Side-chain edits in a nanobody against a CENP-V/GFA domain protein

The starting design was a 119-residue nanobody, modelled with its CDR2 and neighbouring framework lying against strands and loops of a CENP-V/GFA domain-containing protein from Dothideomycetidae. None of these binders was made or assayed, so every structure and outcome is a prediction.

Target sequence: MPGKGSCVCGQWTYEYDGEPGGVVVCHCIPCRKTAGSNGSFNMIIPQEKFKKLSGNDFLFERVGDSGKKVKYQNCATCATVMIANAEAMPGMLIVKGGTVDDPVEDAKHQPQMEIYRKNAPEWCTPWANAGQKEGGS

Starting nanobody: QWQLVESGGGLVQAGGSLRLSCTASGFTISDFTMGWYRQTAGNEREWVAVILYDVLKFYADSVKGRFTISRDNAKNTVYLQMNSLKPEDTAVYYCAAESDDDDESYDYWGQGTPVTVSS

Co-folded model of the target and the binder:
Amino acid sequence: MPGKGSCVCGQWTYEYDGEPGGVVVCHCIPCRKTAGSNGSFNMIIPQEKFKKLSGNDFLFERVGDSGKKVKYQNCATCATVMIANAEAMPGMLIVKGGTVDDPVEDAKHQPQMEIYRKNAPEWCTPWANAGQKEGGS
Amino acid sequence: QWQLVESGGGLVQAGGSLRLSCTASGFTISDFTMGWYRQTAGNEREWVAVILYDVLKFYADSVKGRFTISRDNAKNTVYLQMNSLKPEDTAVYYCAAESDDDDESYDYWGQGTPVTVSS
């Protein structure tokens, strides 16, 4: 059964085949802002395994000092951040883990790694069994 | 000087195998996202395989099941095992090291190693 997810209003929907290639908590500043949280749960899914099913996009693109781009696709109605496509990760999509609809499926997505841990406050304890990286690589 | 040096390319018959190696000097590969890319004449460079965060391996659909990326941090080397090669795999193969650090963006590329797969 494919994994499925949606935005807050339900209009932007997707599915993906199999399991995510990886589940990572990212503490970079943009991920903290888009998630509204100390860390964003990201599923890393190859583009060929992901299929948007419905909904209109609001597209936002940012470029860092290095010139590498990240393109966000949000629901145009409710603004939920659904996916990010980063030049630094070609062929992969960053799918926001909190958008998974089935709690049984969501429960399988224990994070394997935390990245940009340098941005997490001291009270934000590490996720169980996750590896730790200070930066993004 | 920071360098990536690829080796292991050459001419091989369809169905055959090659193992590409990429050794880094001047930096430690464990601090970088390591990957293999390839380019045919007149086309943009395309990703083939990548290791994220030392452990997560991803492959382009066109090579999945046939190619395996691996790394040996003690030798500062990343590998691409290419099995069941097809004429469509003919390209120059590049090793790349990419940093996601906001302070500096470093993209290190090797000079490439040509692979030719004859039918």

Numbering runs sequentially along each chain and follows no antibody scheme. Residues belong to the binder unless marked as the target's.

In CDR2, L52 rested on target I44, Y53 on target V24, M113, I115 and K133, and F58 on target G21, I44, P46 and M92. Framework W47 covered the target loop from P90 to M92. Salt bridges joined D54 to target K133 and D107 to target K68. Each round edited the incumbent, meaning the best design so far.

Round 1 combined V55R and L56F in CDR2, and the pair was predicted to boost binding. V55 had made no lasting contact, whereas arginine reached target Q112 and M113 and hydrogen-bonded to the backbone of that glutamine. L56 had touched only target G22, while phenylalanine also covered target V24, Q112 and M113. Target K133 lost its salt bridge with D54 but gained a hydrogen bond to the S30 backbone. Broader coverage by the larger side chains probably explained the gain, and both edits were carried forward.

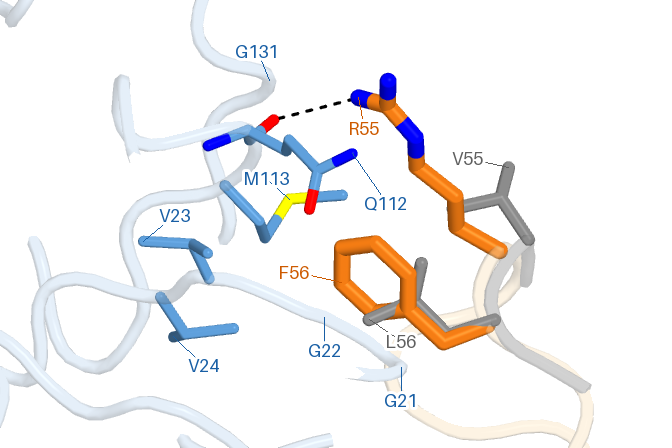
L56F and V55R with target G22, V24, Q112 and M113, showing old side chains in gray, new ones in orange and target residues in blue. In every panel, a dashed line is a polar contact in that particular model; the text goes by what most predictions agree on, which may be fewer bonds.

Round 2 tried F56Y in CDR2 with D107K in CDR3, and the variant scored below the incumbent. Tyrosine kept the ring's contacts and added hydrogen bonds to target Q112 and the target V23 backbone. Lysine, however, replaced the salt bridge to target K68 with two neighbouring positive charges. Repulsion was a plausible cause, although the cost of taking the tyrosine hydroxyl out of water may also have contributed.

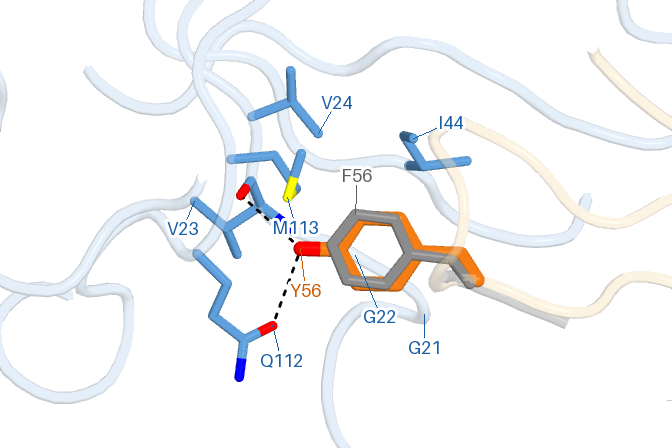
F56Y beside target G22, V23, V24, Q112 and M113.

In round 3, the CDR3 edits S105T and D107E gave a better predicted binder. Threonine lay against target S66, as serine had. Glutamate kept the negative charge but only grazed target K68 in this model, where aspartate had formed a salt bridge. These contacts did not explain the improvement. The variant became the incumbent.

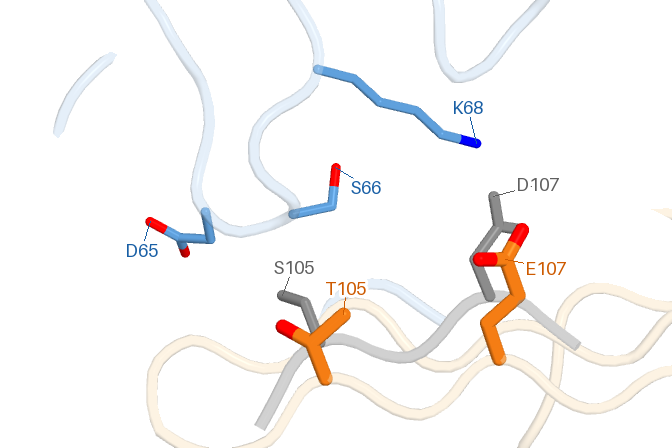
S105T and D107E with target D65, S66 and K68.

Round 4 paired T33S in CDR1 with D100S in CDR3 and left predicted binding essentially unchanged. Position 33 lost a faint contact with target S137. Serine at 100 removed a negative charge near target D65, but the backbone hydrogen bond from this position to target Y116 also disappeared. Relief of repulsion may have been offset by that loss. Neither edit was kept.

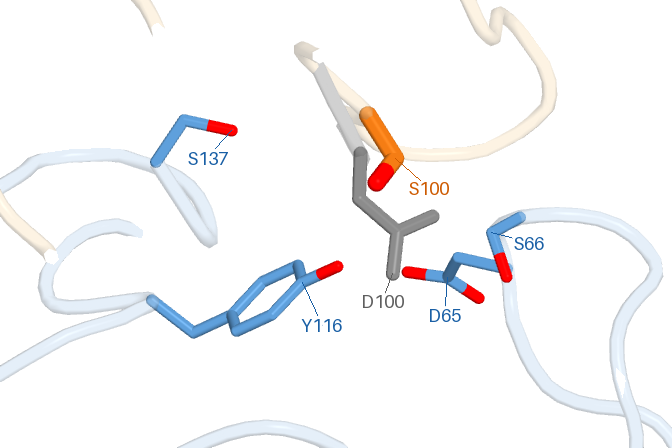
D100S among target D65, S66, Y116 and S137.

Round 5 introduced S30D in CDR1 and S99H in CDR3, which together were predicted to stabilize the complex. Position 30 still bonded through its backbone to target K133, and position 99 still brushed target S137. The differences lay next door. D31 gained a salt bridge to target K133 and a backbone hydrogen bond to target S137, while D100 now bonded to target Y116 through its side chain instead of its backbone. E98 lost a salt bridge to target K68, and Y53 lost contact with target S137. The benefit therefore seemed indirect, perhaps through repositioned neighbours. Both edits entered the incumbent.

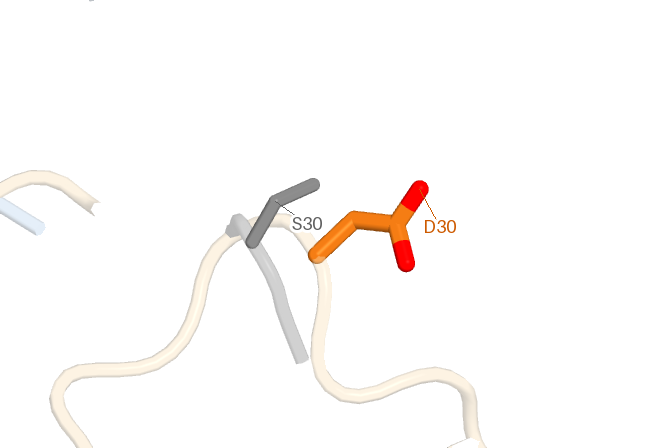
S30D, with no target residue near enough to be drawn.

Round 6 made the CDR3 edits D101S and D102E, yielding a poorer predicted binder. Both aspartates had formed salt bridges with target K118. Serine barely reached that lysine, and glutamate leaned on it while hydrogen-bonding to target N119. The bridge from D31 to target K133 also went. Lost charge pairing was the likely cause, and the glutamate showed that keeping a charge need not preserve its salt bridge.

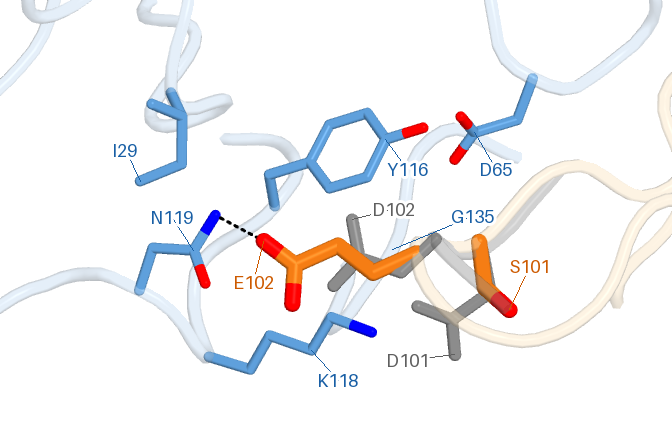
D101S and D102E near target D65, Y116, K118 and N119.

With D54T and F58W in CDR2, the round 7 variant scored far below the incumbent. It could not be placed reliably on the target, so only the old contacts offered clues. D54 had scarcely touched target K133, whereas F58 had fitted against target G21, I44, P46 and M92. Tryptophan may have been too bulky for that site, though the edits were not separated.

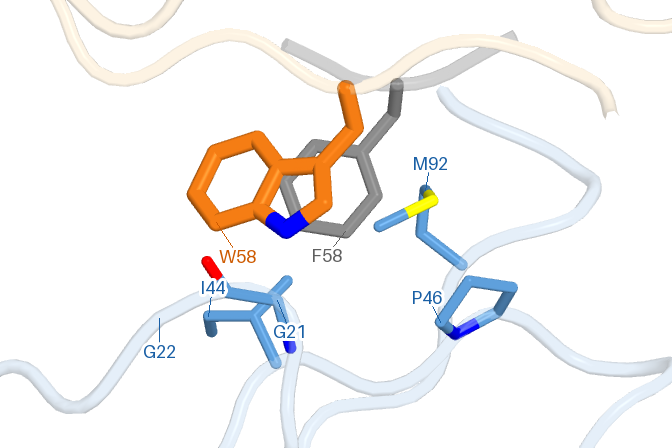
F58W with target G21, I44, P46 and M92.

Round 8 revisited T33S and F56Y, a combination predicted to diminish binding sharply. Position 33 kept its marginal contact with target S137. Tyrosine again bonded to the target V23 backbone, but hydrogen bonds from R55 to target Q112 and from D31 to target S137 were lost. Both variants carrying Y56 had now fallen short, which suggested, without isolating it, that the hydroxyl suited this patch poorly despite its extra bond.

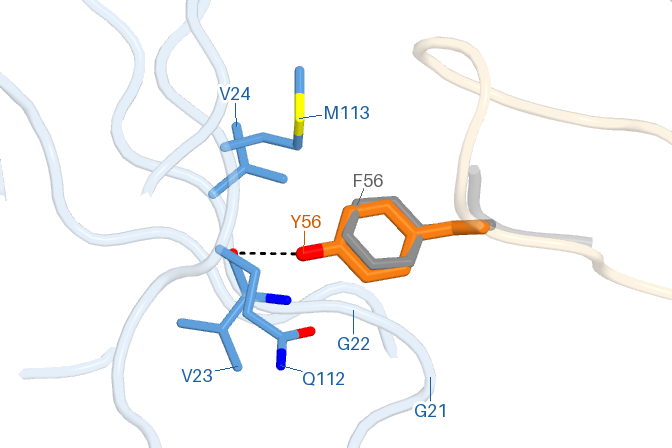
F56Y against target G21 through V24, Q112 and M113.

Round 9 edited CDR2 with Y53F and R55I, and the pair was predicted to destabilize the complex. Phenylalanine preserved the packing against target V24, M113 and I115, exchanging target G136 for K133. Isoleucine retained target M113 but gave up both the packing and the hydrogen bond at target Q112. Its short, nonpolar side chain cannot donate such a bond, making R55I the likelier cause.

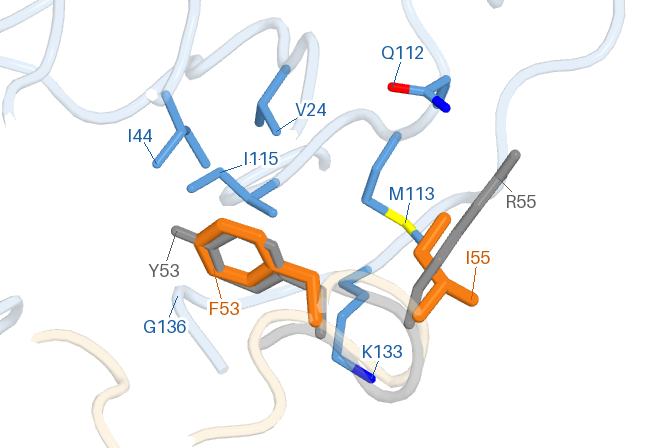
Y53F and R55I with target V24, Q112, M113, I115 and K133.

In round 10, F56M in CDR2 and D100I in CDR3 produced a much poorer predicted binder. Methionine met the same target residues as phenylalanine, though with a flexible chain in place of a rigid ring. D100 had hydrogen-bonded to target Y116 and, through its backbone, to target G136 and S137. Isoleucine merely skimmed target A88 and Y116. Losing that polar network probably mattered, and R55 also stopped packing against target Q112.

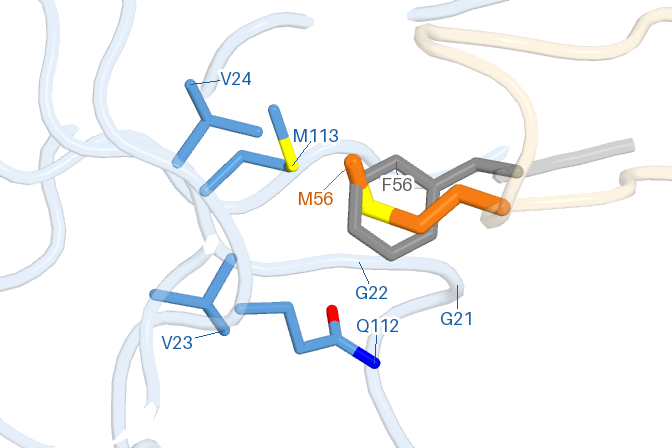
F56M beside target G22, V24, Q112 and M113.

Round 11 combined D31Y in CDR1 with F58Y in CDR2 and scored far below the incumbent. No dependable arrangement of the complex emerged. Tyrosine at 31 removed the charge that had paired with target K133, while tyrosine at 58 added a hydroxyl to a ring that had occupied a largely nonpolar site. Either could have been responsible.

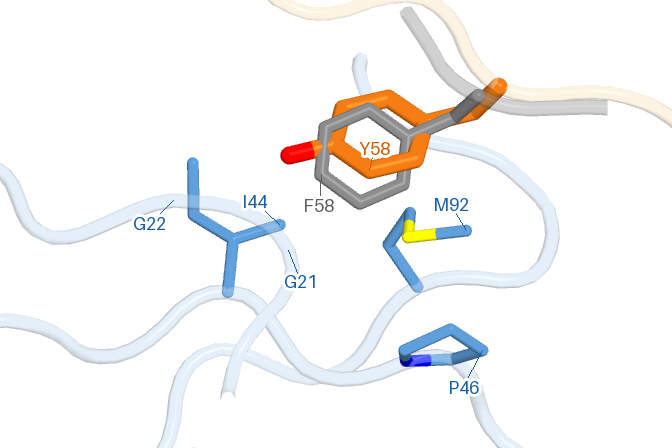
F58Y with target G21, I44, P46 and M92.

For round 12, D31L in CDR1 and R55N in CDR2 were predicted to diminish binding greatly. The binder's position was again uncertain. Leucine could not replace the salt bridge to target K133, and asparagine was probably too short to reproduce arginine's reach to target Q112 and M113. Both loops may thus have lost a foothold at once.

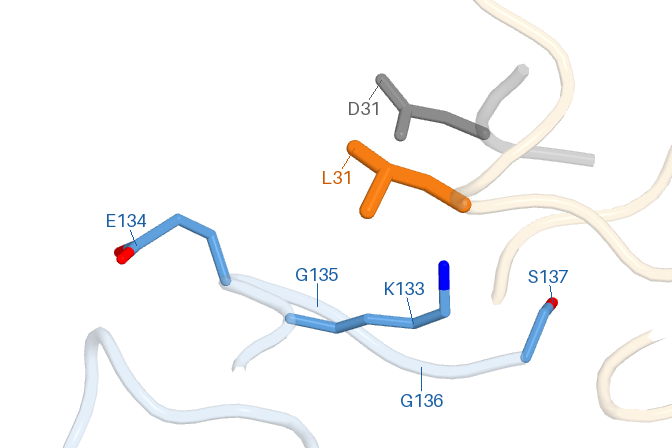
D31L alongside the target stretch from K133 to S137.

Round 13 placed D101Y and D102Y in CDR3, edits predicted to destabilize the complex severely. The model gave no trustworthy placement from which to read new contacts. Both acidic partners of target K118 had been replaced by bulky, neutral rings, so the result agreed with round 6 in suggesting that this lysine favored aspartates.

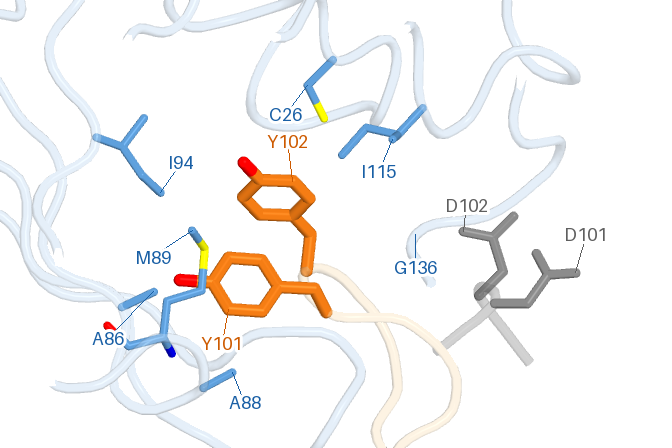
D101Y and D102Y, laid onto the incumbent's pose, with target residues including A88, M89, I115 and G136.

The CDR3 edits of round 14, E98W and H99Y, made a far poorer predicted binder. The original residues had touched the target only lightly. W98 gained a backbone hydrogen bond to target S137, and Y99 settled against the same serine. Elsewhere, the salt bridges from D31 to target K133 and from D102 to target K118 vanished, and D100 reverted to a backbone bond with target Y116. The larger rings may have shifted the loops at the expense of more valuable contacts.

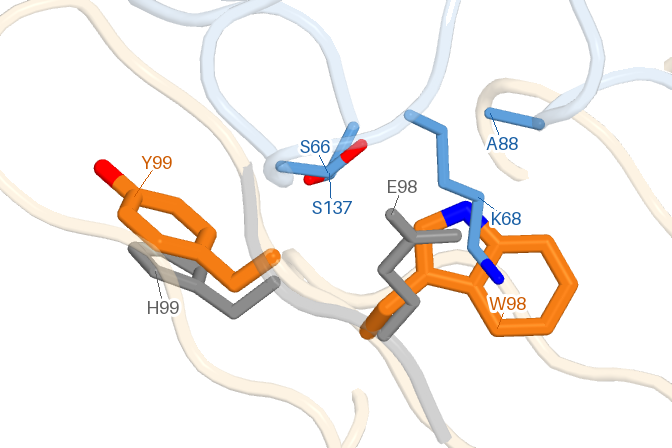
E98W and H99Y with target S66, K68, A88 and S137.

Round 15 joined T33S in CDR1 to D100H in CDR3, and this variant scored below the incumbent. Position 33 remained peripheral. Histidine lay against target D65, S66 and G136 and kept the backbone hydrogen bonds, but lacked aspartate's bond to target Y116. D31 also lost its bridge to target K133. Those losses apparently outweighed any benefit from removing the like charge near target D65.

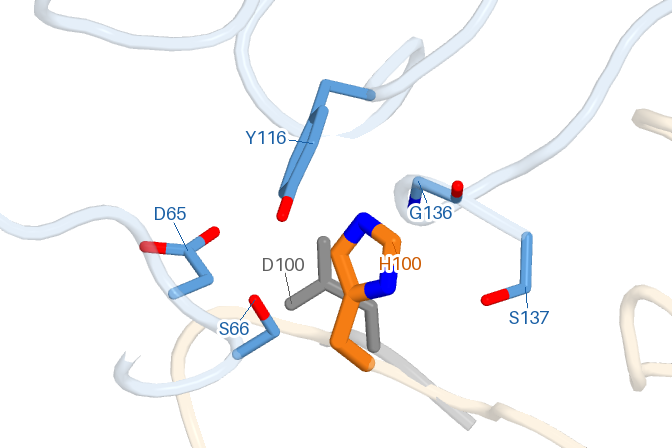
D100H among target D65, S66, Y116, G136 and S137.

Round 16 changed CDR1 with D31H and F32L, which were predicted to diminish binding substantially. Histidine offered target K133 a hydrogen bond in place of a salt bridge, while position 32 only grazed target S137 before and after. Farther away, Y53 lost contact with target M113, W47 with target P90, and K64 its bridge to target E48. A weaker hold on the lysine, or altered loop packing around the smaller leucine, may have shifted the binder.

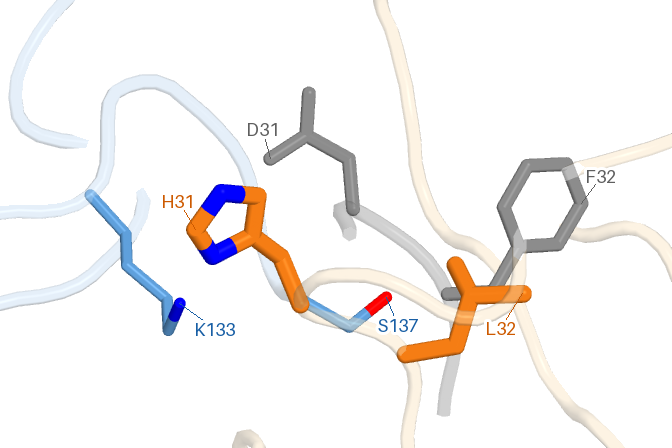
D31H and F32L with target K133 and S137.

The best design of the series was the incumbent from round 5, carrying S30D, V55R, L56F, S99H, S105T and D107E. It scored far above the start, and its interface was predicted with moderate confidence.

Final nanobody: QWQLVESGGGLVQAGGSLRLSCTASGFTIDDFTMGWYRQTAGNEREWVAVILYDRFKFYADSVKGRFTISRDNAKNTVYLQMNSLKPEDTAVYYCAAEHDDDDETYEYWGQGTPVTVSS

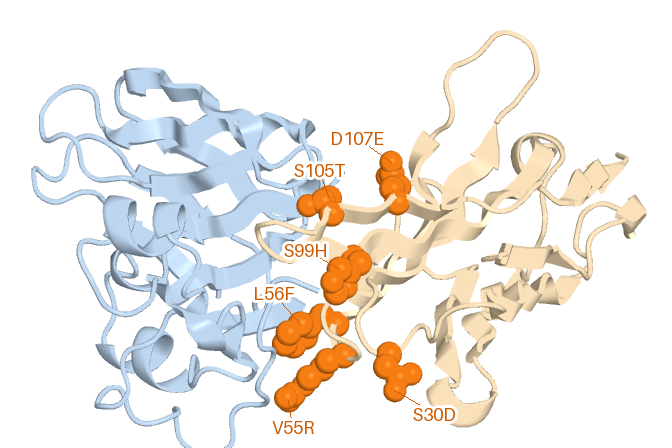
The whole final complex, with the target in pale blue, the binder in pale orange and side chains that differ from the start as orange spheres.

Against this target, the predictions favor an aromatic CDR2 core with charged contacts around it. Y53 and F56 cover the target patch around V24 and M113, while L52, F58 and framework W47 cover the region around target I44, P46 and M92. Phenylalanine is the best-supported choice at 56 and 58, and position 55 appears to need a long hydrogen-bond donor such as arginine to reach the target Q112 backbone.

Around that core, the predictions favor acids facing the target's lysines: D31 at target K133, D101 and D102 at target K118, and E107, which bridged to target K68 in the final model. Position 100 suits a small polar residue, with aspartate retained and a serine-bearing variant about level.

Because the edits came in pairs, each single-position preference remains an inference. With that caution, the predictions argue against a positive charge facing target K68, removal of the salt-bridging aspartates, added hydroxyls at 56 or 58, and larger rings at 58, 98 or 99.